# Side-chain changes in an antibody Fv against a probable nuclease-like protein

The target is a probable nuclease-like protein from Hyphomicrobiales.

Target sequence: MRRKALPALFAALAIVHDSAGAADYSGRARVIDGDTISIRNQRIRIAAIDACERDQTGLKDGKLWRCGVAARSYLGKMIDGQHVRCDTIDQDQYRRLVGQCFIGDVDIGLAMVKAGLAEAMLRYLPATHSISEVEYGQAESRAREGGFGMWSAEIESPHEYRRSKPSRIP

Starting Fv, with VH and VL each numbered sequentially: VH: EVQLVQSGAEVKKPGSSVKVSCKASGGSISDDPISWVRQAPGQGLEWMGVILSMKGFKNYAQKFQGRVTITADESTSTAYMELSSLRSEDTAVYYCADEGYKSTRLESWGQGTLVTVSS VL: NFMLTQPHSVSESPGKTVTISCTRSSGSIGSDPVQWYQQRPGSAPTTVIYENSKRPSGVPDRFSGSIDSSSNSASLTISGLKTEDEADYYCQSLDKSDNSLVFGGGTKLTVL

Predicted complex (target, then binder):
């Protein structure tokens, strides 16, 4: 009820303990693809990003570039075997969790956007989330300006790539 | 392009639920965001929510939060919208529509499903 | 949270030009792209303008869209008006505060 520390003016930010029961899912992680990880056999979709599809390619300096492999590799180097904490936002009908995931204070999704290995995908976030849309938008803009990852390649967006595939019929 | 075909008209009692289907042909429902929009008789368009099923992303309009559930079945390329605790004010034509990527435009619309809520 | 306000109805003669306004109540009209939809009686809506001023393939160039920051509004302009243009027209934009789509109240266009 009472916070332990009160700032005088603009003293250190108070640590807020969320007692609302925010879903927290954590453990050692394995990478599945550029925006999906697994913790304790639970698949977790990284919120607010869209990485290249696993088999997606483009041209970088006129040469074949496997953007899906690059995205998975970068994510894997960051998180493989590490303790990852995810603040879950939702669960789909296939029991797949959607969350904002961290290694310590490092926002994994934001790191993927900064590297130019994922686009920010903010359109579908529910009203109740703690993801900074401004920070993600700025990270994407800086990655575009710097030509990082996909931003220096001739490549379809992940969404356009998915739409260009033949339709699947069950 | 993608064609969206919706389930047929329904007549419901107040307090019940309705589940409208939206089947995609010429594409996969999981690869495109699907929004749901309703239109009461003689009234305007009202957005209800969206799903991007391959990412598991979804969002509901605040007005319908707690009463609406939007799902998709990738094996049948079909999206569903379920509205519970129906009232007479929920009488409307319910549309599904696919969205553009990182866009807010609704590109292709289903034919609409009339849901009538009456005693 | 904002509203998009449109006139309830407009009418004009064939061959003339009509403009339908869409005024945003708070925040800038230019902060998020505006779409325009045409809905004929008994039919689902179709897009006539997206991203403020772009036309989908198949939409005649007599349909145009614009935004005006000074009035905080978007406009749909239909020149060379034809009787087949008689329909309801809706503007739409994104509310970034909750990622919801917001529609204007709609405008009935009558061609007399």

All structures and binding effects here are computed, not measured.

## Trial 1: VH Val50 and Glu107

If proline is introduced in place of VH Val50, and aspartate in place of VH Glu107, the predicted verdict for binding is severe impairment.

VH Val50 rests against target Tyr124, while VH Glu107 has no lasting contact. The variant cannot be placed reliably on the target. Proline may distort the backbone near Tyr124, but the two changes cannot be separated. The starting design remains the current lead.

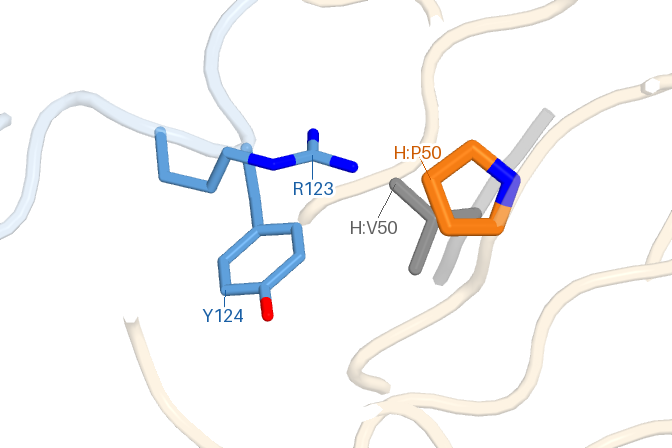
Proline (orange) in place of VH Val50 (gray), with target Arg123 and Tyr124 (blue). Dashes in these pictures mark polar contacts in a single prediction; only those that persist from model to model count as bonds in the text.

## Trial 2: VH Met54 and Lys102

Once serine is in place of VH Met54 and tyrosine in place of VH Lys102, predicted affinity is much lower.

VH Met54 touches target Arg162 and hydrogen-bonds through its backbone to target Arg45; serine only grazes target Arg96. Tyrosine trades the lysine's salt bridges with target Glu119 and Glu140 for contact with target Met121 and His159, and the binder shifts. Losing those charge pairs is one plausible cost.

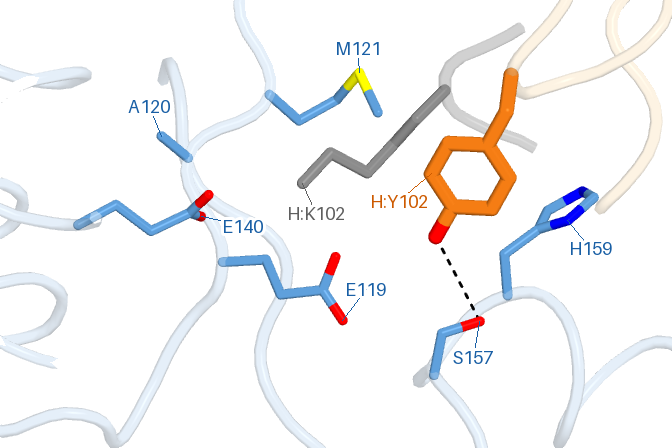
Tyrosine in place of VH Lys102, with target Glu119, Met121, Glu140 and His159.

## Trial 3: VH Met54

Serine in place of VH Met54, on its own, is predicted to render the binder more potent at binding than the current lead.

The backbone hydrogen bond to target Arg45 survives. Methionine's contact with target Arg162 disappears, and VH Asp31 gains a salt bridge to that arginine, perhaps because the smaller side chain leaves room. This variant becomes the current lead. It also points to the tyrosine at VH 102 as the source of the loss in trial 2.

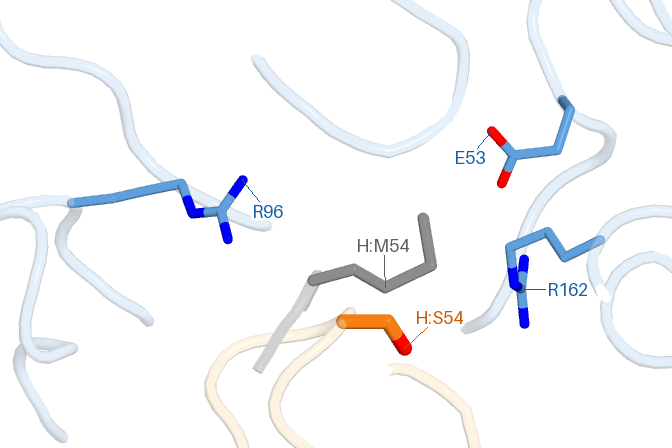
Serine in place of VH Met54, with target Glu53, Arg96 and Arg162.

## Trial 4: VH Phe57 and VL Asp98

The variant with tyrosine in place of VH Phe57 and valine in place of VL Asp98 is about level with the current lead in modelled binding.

The ring still meets target Val98, Met121 and Tyr124. It exchanges target Arg45 and Ala47 for Leu125 and a hydrogen bond to the Ala48 backbone. Valine touches target Ala127, as aspartate does. These look like even trades, though opposing effects could cancel. Neither change is kept.

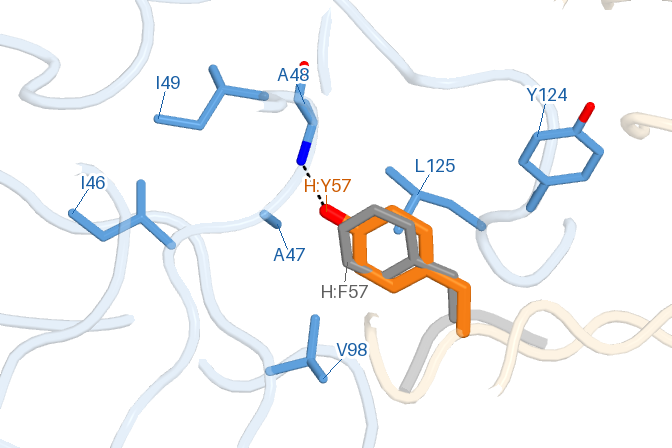
Tyrosine in place of VH Phe57, with target Ala48, Val98, Tyr124 and Leu125.

## Trial 5: VH Lys55

If tryptophan is introduced in place of VH Lys55, the computed verdict is impaired binding.

The lysine forms salt bridges with target Asp35 and Asp50, despite lying near target Arg45 and Arg162. Tryptophan spreads over target Arg45, Asp50, Met121 and Tyr124, but has no charge to offer. The binder moves, and VH Asp31 loses target Arg162. The added surface apparently cannot repay the lost salt bridges.

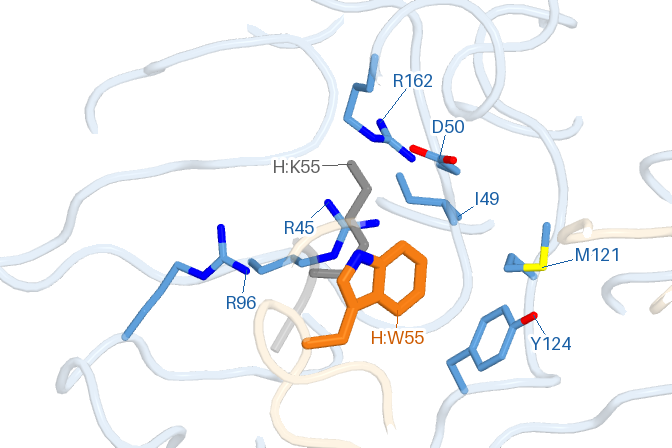
Tryptophan in place of VH Lys55, with target Arg45, Asp50, Met121 and Tyr124.

## Trial 6: VH Ser53 and Tyr101

Once prolines are in place of VH Ser53 and VH Tyr101, expected affinity is far lower.

Either residue at VH 53 just brushes target Arg96. VH Tyr101 hydrogen-bonds to target Asp50 and Glu119 and lies against Met121 and His159; proline keeps only His159. VH Lys58 also loses target Asp90 and Gln91. Both missing hydrogen bonds and constrained loops could contribute, so neither proline can be blamed alone.

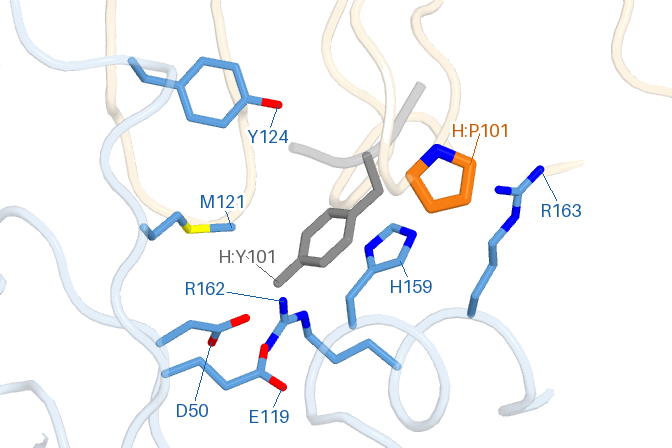
Proline in place of VH Tyr101, with target Asp50, Glu119, Met121 and His159.

## Trial 7: VH Thr104 and VL Asp98

Glycine in place of VH Thr104, with valine in place of VL Asp98, is predicted to make the Fv bind more tightly than the current lead.

The local contacts do not explain this. Glycine, like threonine, only skims target Arg123, and valine has less contact with target Ala127 than aspartate does. Elsewhere, VH Lys55 gains a salt bridge to target Glu53, VH Lys58 gains a backbone hydrogen bond with target Tyr124, and VH Lys102 no longer sits near positively charged target Arg144. The loops may be settling differently. Both changes enter the current lead and share the credit.

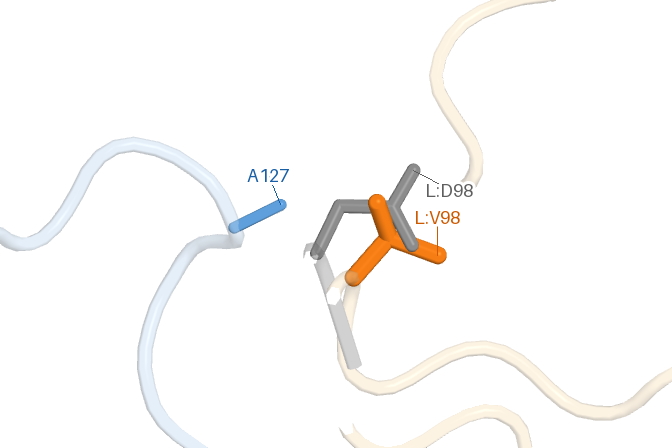
Valine in place of VL Asp98, with target Ala127.

## Trial 8: VH Leu52

The variant with arginine in place of VH Leu52 is predicted to be a much weaker binder than the current lead.

Leucine nestles against target Met121 and Tyr124. No dependable complex emerges with arginine, whose long, charged side chain probably suits this hydrophobic patch poorly.

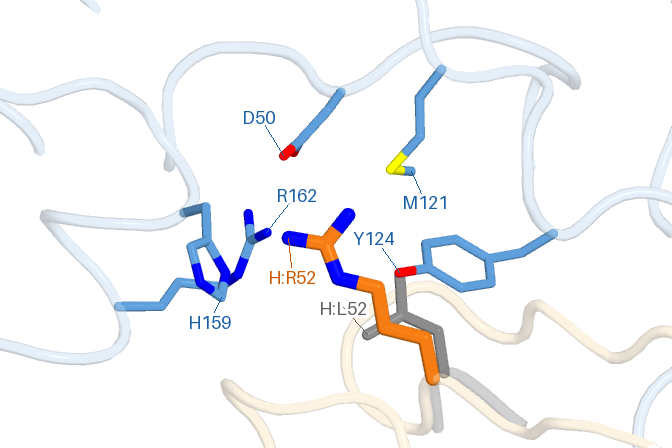
Arginine in place of VH Leu52, laid onto the earlier design's pose, with target Met121, Tyr124 and Arg162.

## Trial 9: VH Lys55 and Tyr101

If tyrosine goes in place of VH Lys55 and arginine in place of VH Tyr101, the modelled result is a large loss of binding.

The new tyrosine contacts target Arg45, Val98, Met121, Tyr124 and Leu125 and bonds to the Ala48 backbone, but the lysine's salt bridges are gone. The new arginine pairs with target Asp50, yet lies near target Arg45 and Arg162. The binder shifts, so moving the positive charge to another loop seems a poor substitute.

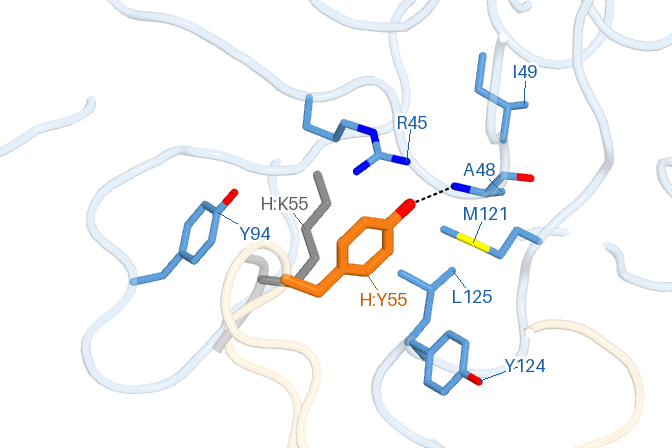
Tyrosine in place of VH Lys55, with the old binder laid onto the new pose beside target Arg45, Ala48, Met121 and Tyr124.

## Trial 10: VH Phe57

Once aspartate is in place of VH Phe57, computed affinity is higher.

Phenylalanine touches target Arg45, Val98, Met121, Tyr124 and Leu125. Aspartate gives up most of that surface, but keeps Tyr124 and forms a salt bridge with Arg45. VH Tyr101 also gains contact with target Tyr124. Pairing the arginine's charge appears to be worth more here than an aromatic ring. The change joins the current lead.

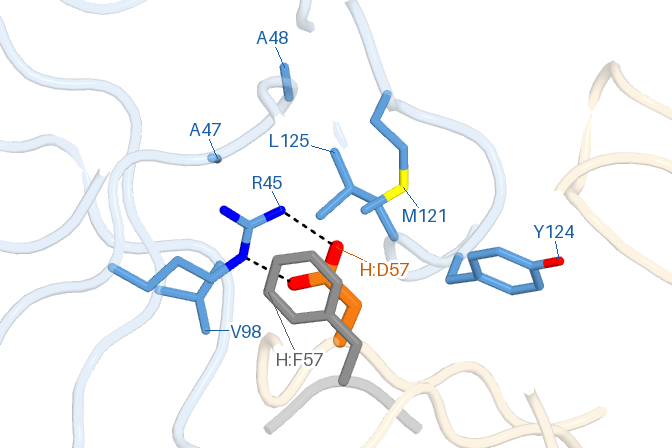
Aspartate in place of VH Phe57, with target Arg45, Val98, Met121 and Tyr124.

## Trial 11: VL Asn99

Aspartate in place of VL Asn99 is expected to leave the binder less potent at binding than the current lead.

Asparagine hydrogen-bonds to the backbone of target Leu122, Arg123 and Leu125. Aspartate has nearly the same shape and keeps the other contacts with Arg123, but it lacks the amide donor and loses those bonds. Its charge also lies near target Glu133, which probably adds to the cost.

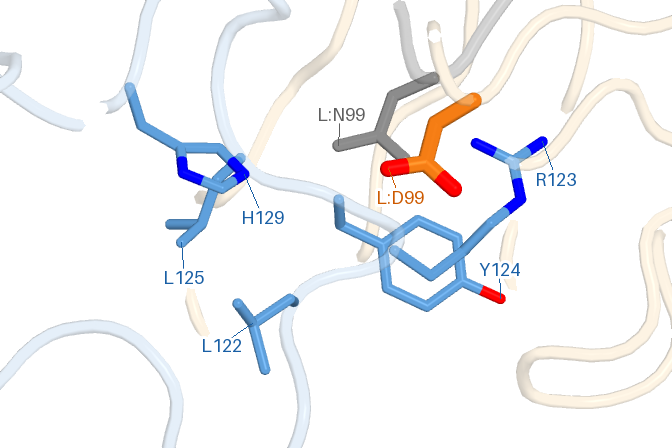
Aspartate in place of VL Asn99, with target Leu122, Arg123 and Leu125.

## Trial 12: VH Asp57 and Lys102

The variant with phenylalanine in place of VH Asp57 and tyrosine in place of VH Lys102 is modelled as a far weaker binder than the current lead.

VH Asp57 pairs with target Arg45. In the current lead, VH Lys102 lies along target Met121 and Arg123 and hydrogen-bonds with Ala120 and Tyr124. The variant yields no trustworthy placement, so its contacts are unknown. The loss agrees with trials 2 and 10, though each change's share is unclear.

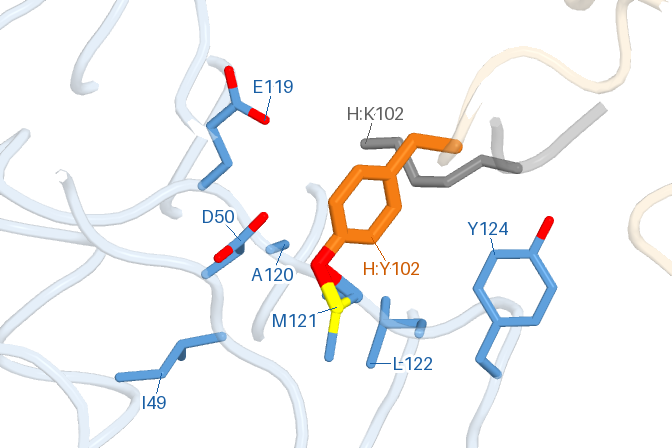
Tyrosine in place of VH Lys102, with target Glu119, Ala120, Met121 and Tyr124.

## Trial 13: VH Ile51 and Glu99

If threonine is introduced in place of VH Ile51, and tyrosine in place of VH Glu99, the prediction is sharply impaired binding.

VH Ile51 scarcely reaches target Gln93, whereas VH Glu99 forms a salt bridge with target Arg123 and a hydrogen bond to Tyr124. How the variant would sit is unresolved. Losing the acid is a plausible cause, but the threonine could also disturb its loop.

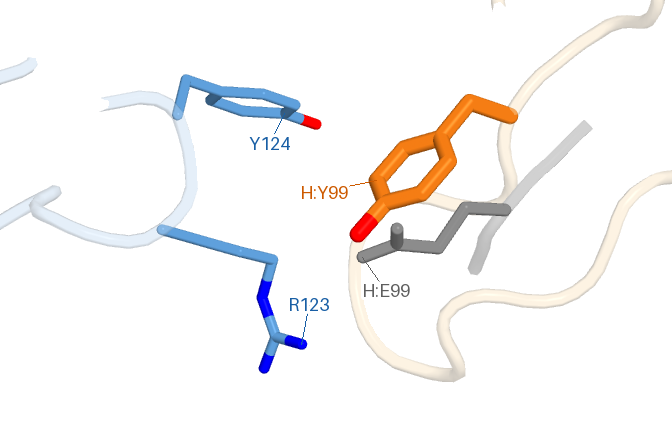
Tyrosine in place of VH Glu99, with target Arg123 and Tyr124.

## Trial 14: VH Lys55

Once tyrosine alone is in place of VH Lys55, predicted affinity is lower.

Tyrosine occupies much the same site and hydrogen-bonds to target Asp35, Asp50 and Arg162. These neutral contacts replace lysine's salt bridges with target Asp35, Asp50 and Glu53. As with tryptophan, the likely problem is the missing positive charge.

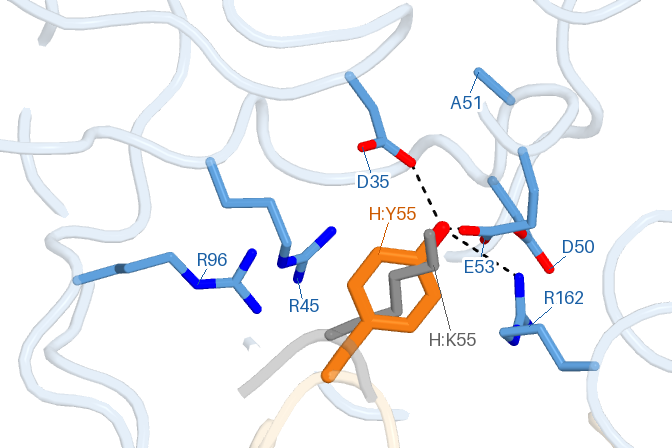
Tyrosine in place of VH Lys55, with target Asp35, Asp50, Glu53 and Arg162.

## The best design and what the target wants

The best design comes from trial 10 and carries VH Ser54, VH Asp57, VH Gly104 and VL Val98. It is predicted to bind far better than the start, with a confidently modelled interface.

Final sequence: VH: EVQLVQSGAEVKKPGSSVKVSCKASGGSISDDPISWVRQAPGQGLEWMGVILSSKGDKNYAQKFQGRVTITADESTSTAYMELSSLRSEDTAVYYCADEGYKSGRLESWGQGTLVTVSS VL: NFMLTQPHSVSESPGKTVTISCTRSSGSIGSDPVQWYQQRPGSAPTTVIYENSKRPSGVPDRFSGSIDSSSNSASLTISGLKTEDEADYYCQSLDKSVNSLVFGGGTKLTVL

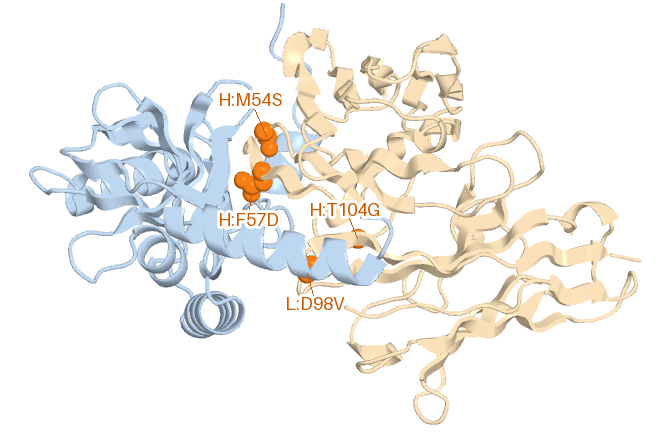
The final complex, with the target pale blue, the binder pale orange and side chains that differ from the start as orange spheres.

The predictions favor matched charges: lysine at VH 55 for target Asp35, Asp50 and Glu53, and aspartate at VH 57 for target Arg45. In the model, VH Asp31, Asp32 and Glu99 also pair with target Arg162, Arg163 and Arg123 respectively, and VH Lys58 with target Asp90, though none of these is tested alone. A small serine is preferred to methionine at VH 54.

Along target Met121 to Leu125, the predictions favor hydrophobic leucine at VH 52 and a hydrogen-bond-donating amide at VL 99. They also support keeping VH Val50, Tyr101 and Lys102, on the less direct evidence of paired changes.

They disfavor aromatic rings at VH 55 or 102, arginine at VH 52 and an acid at VL 99. Both variants with new prolines also fare badly. Against this target, a well-placed charge or hydrogen bond generally appears to count for more than extra bulk.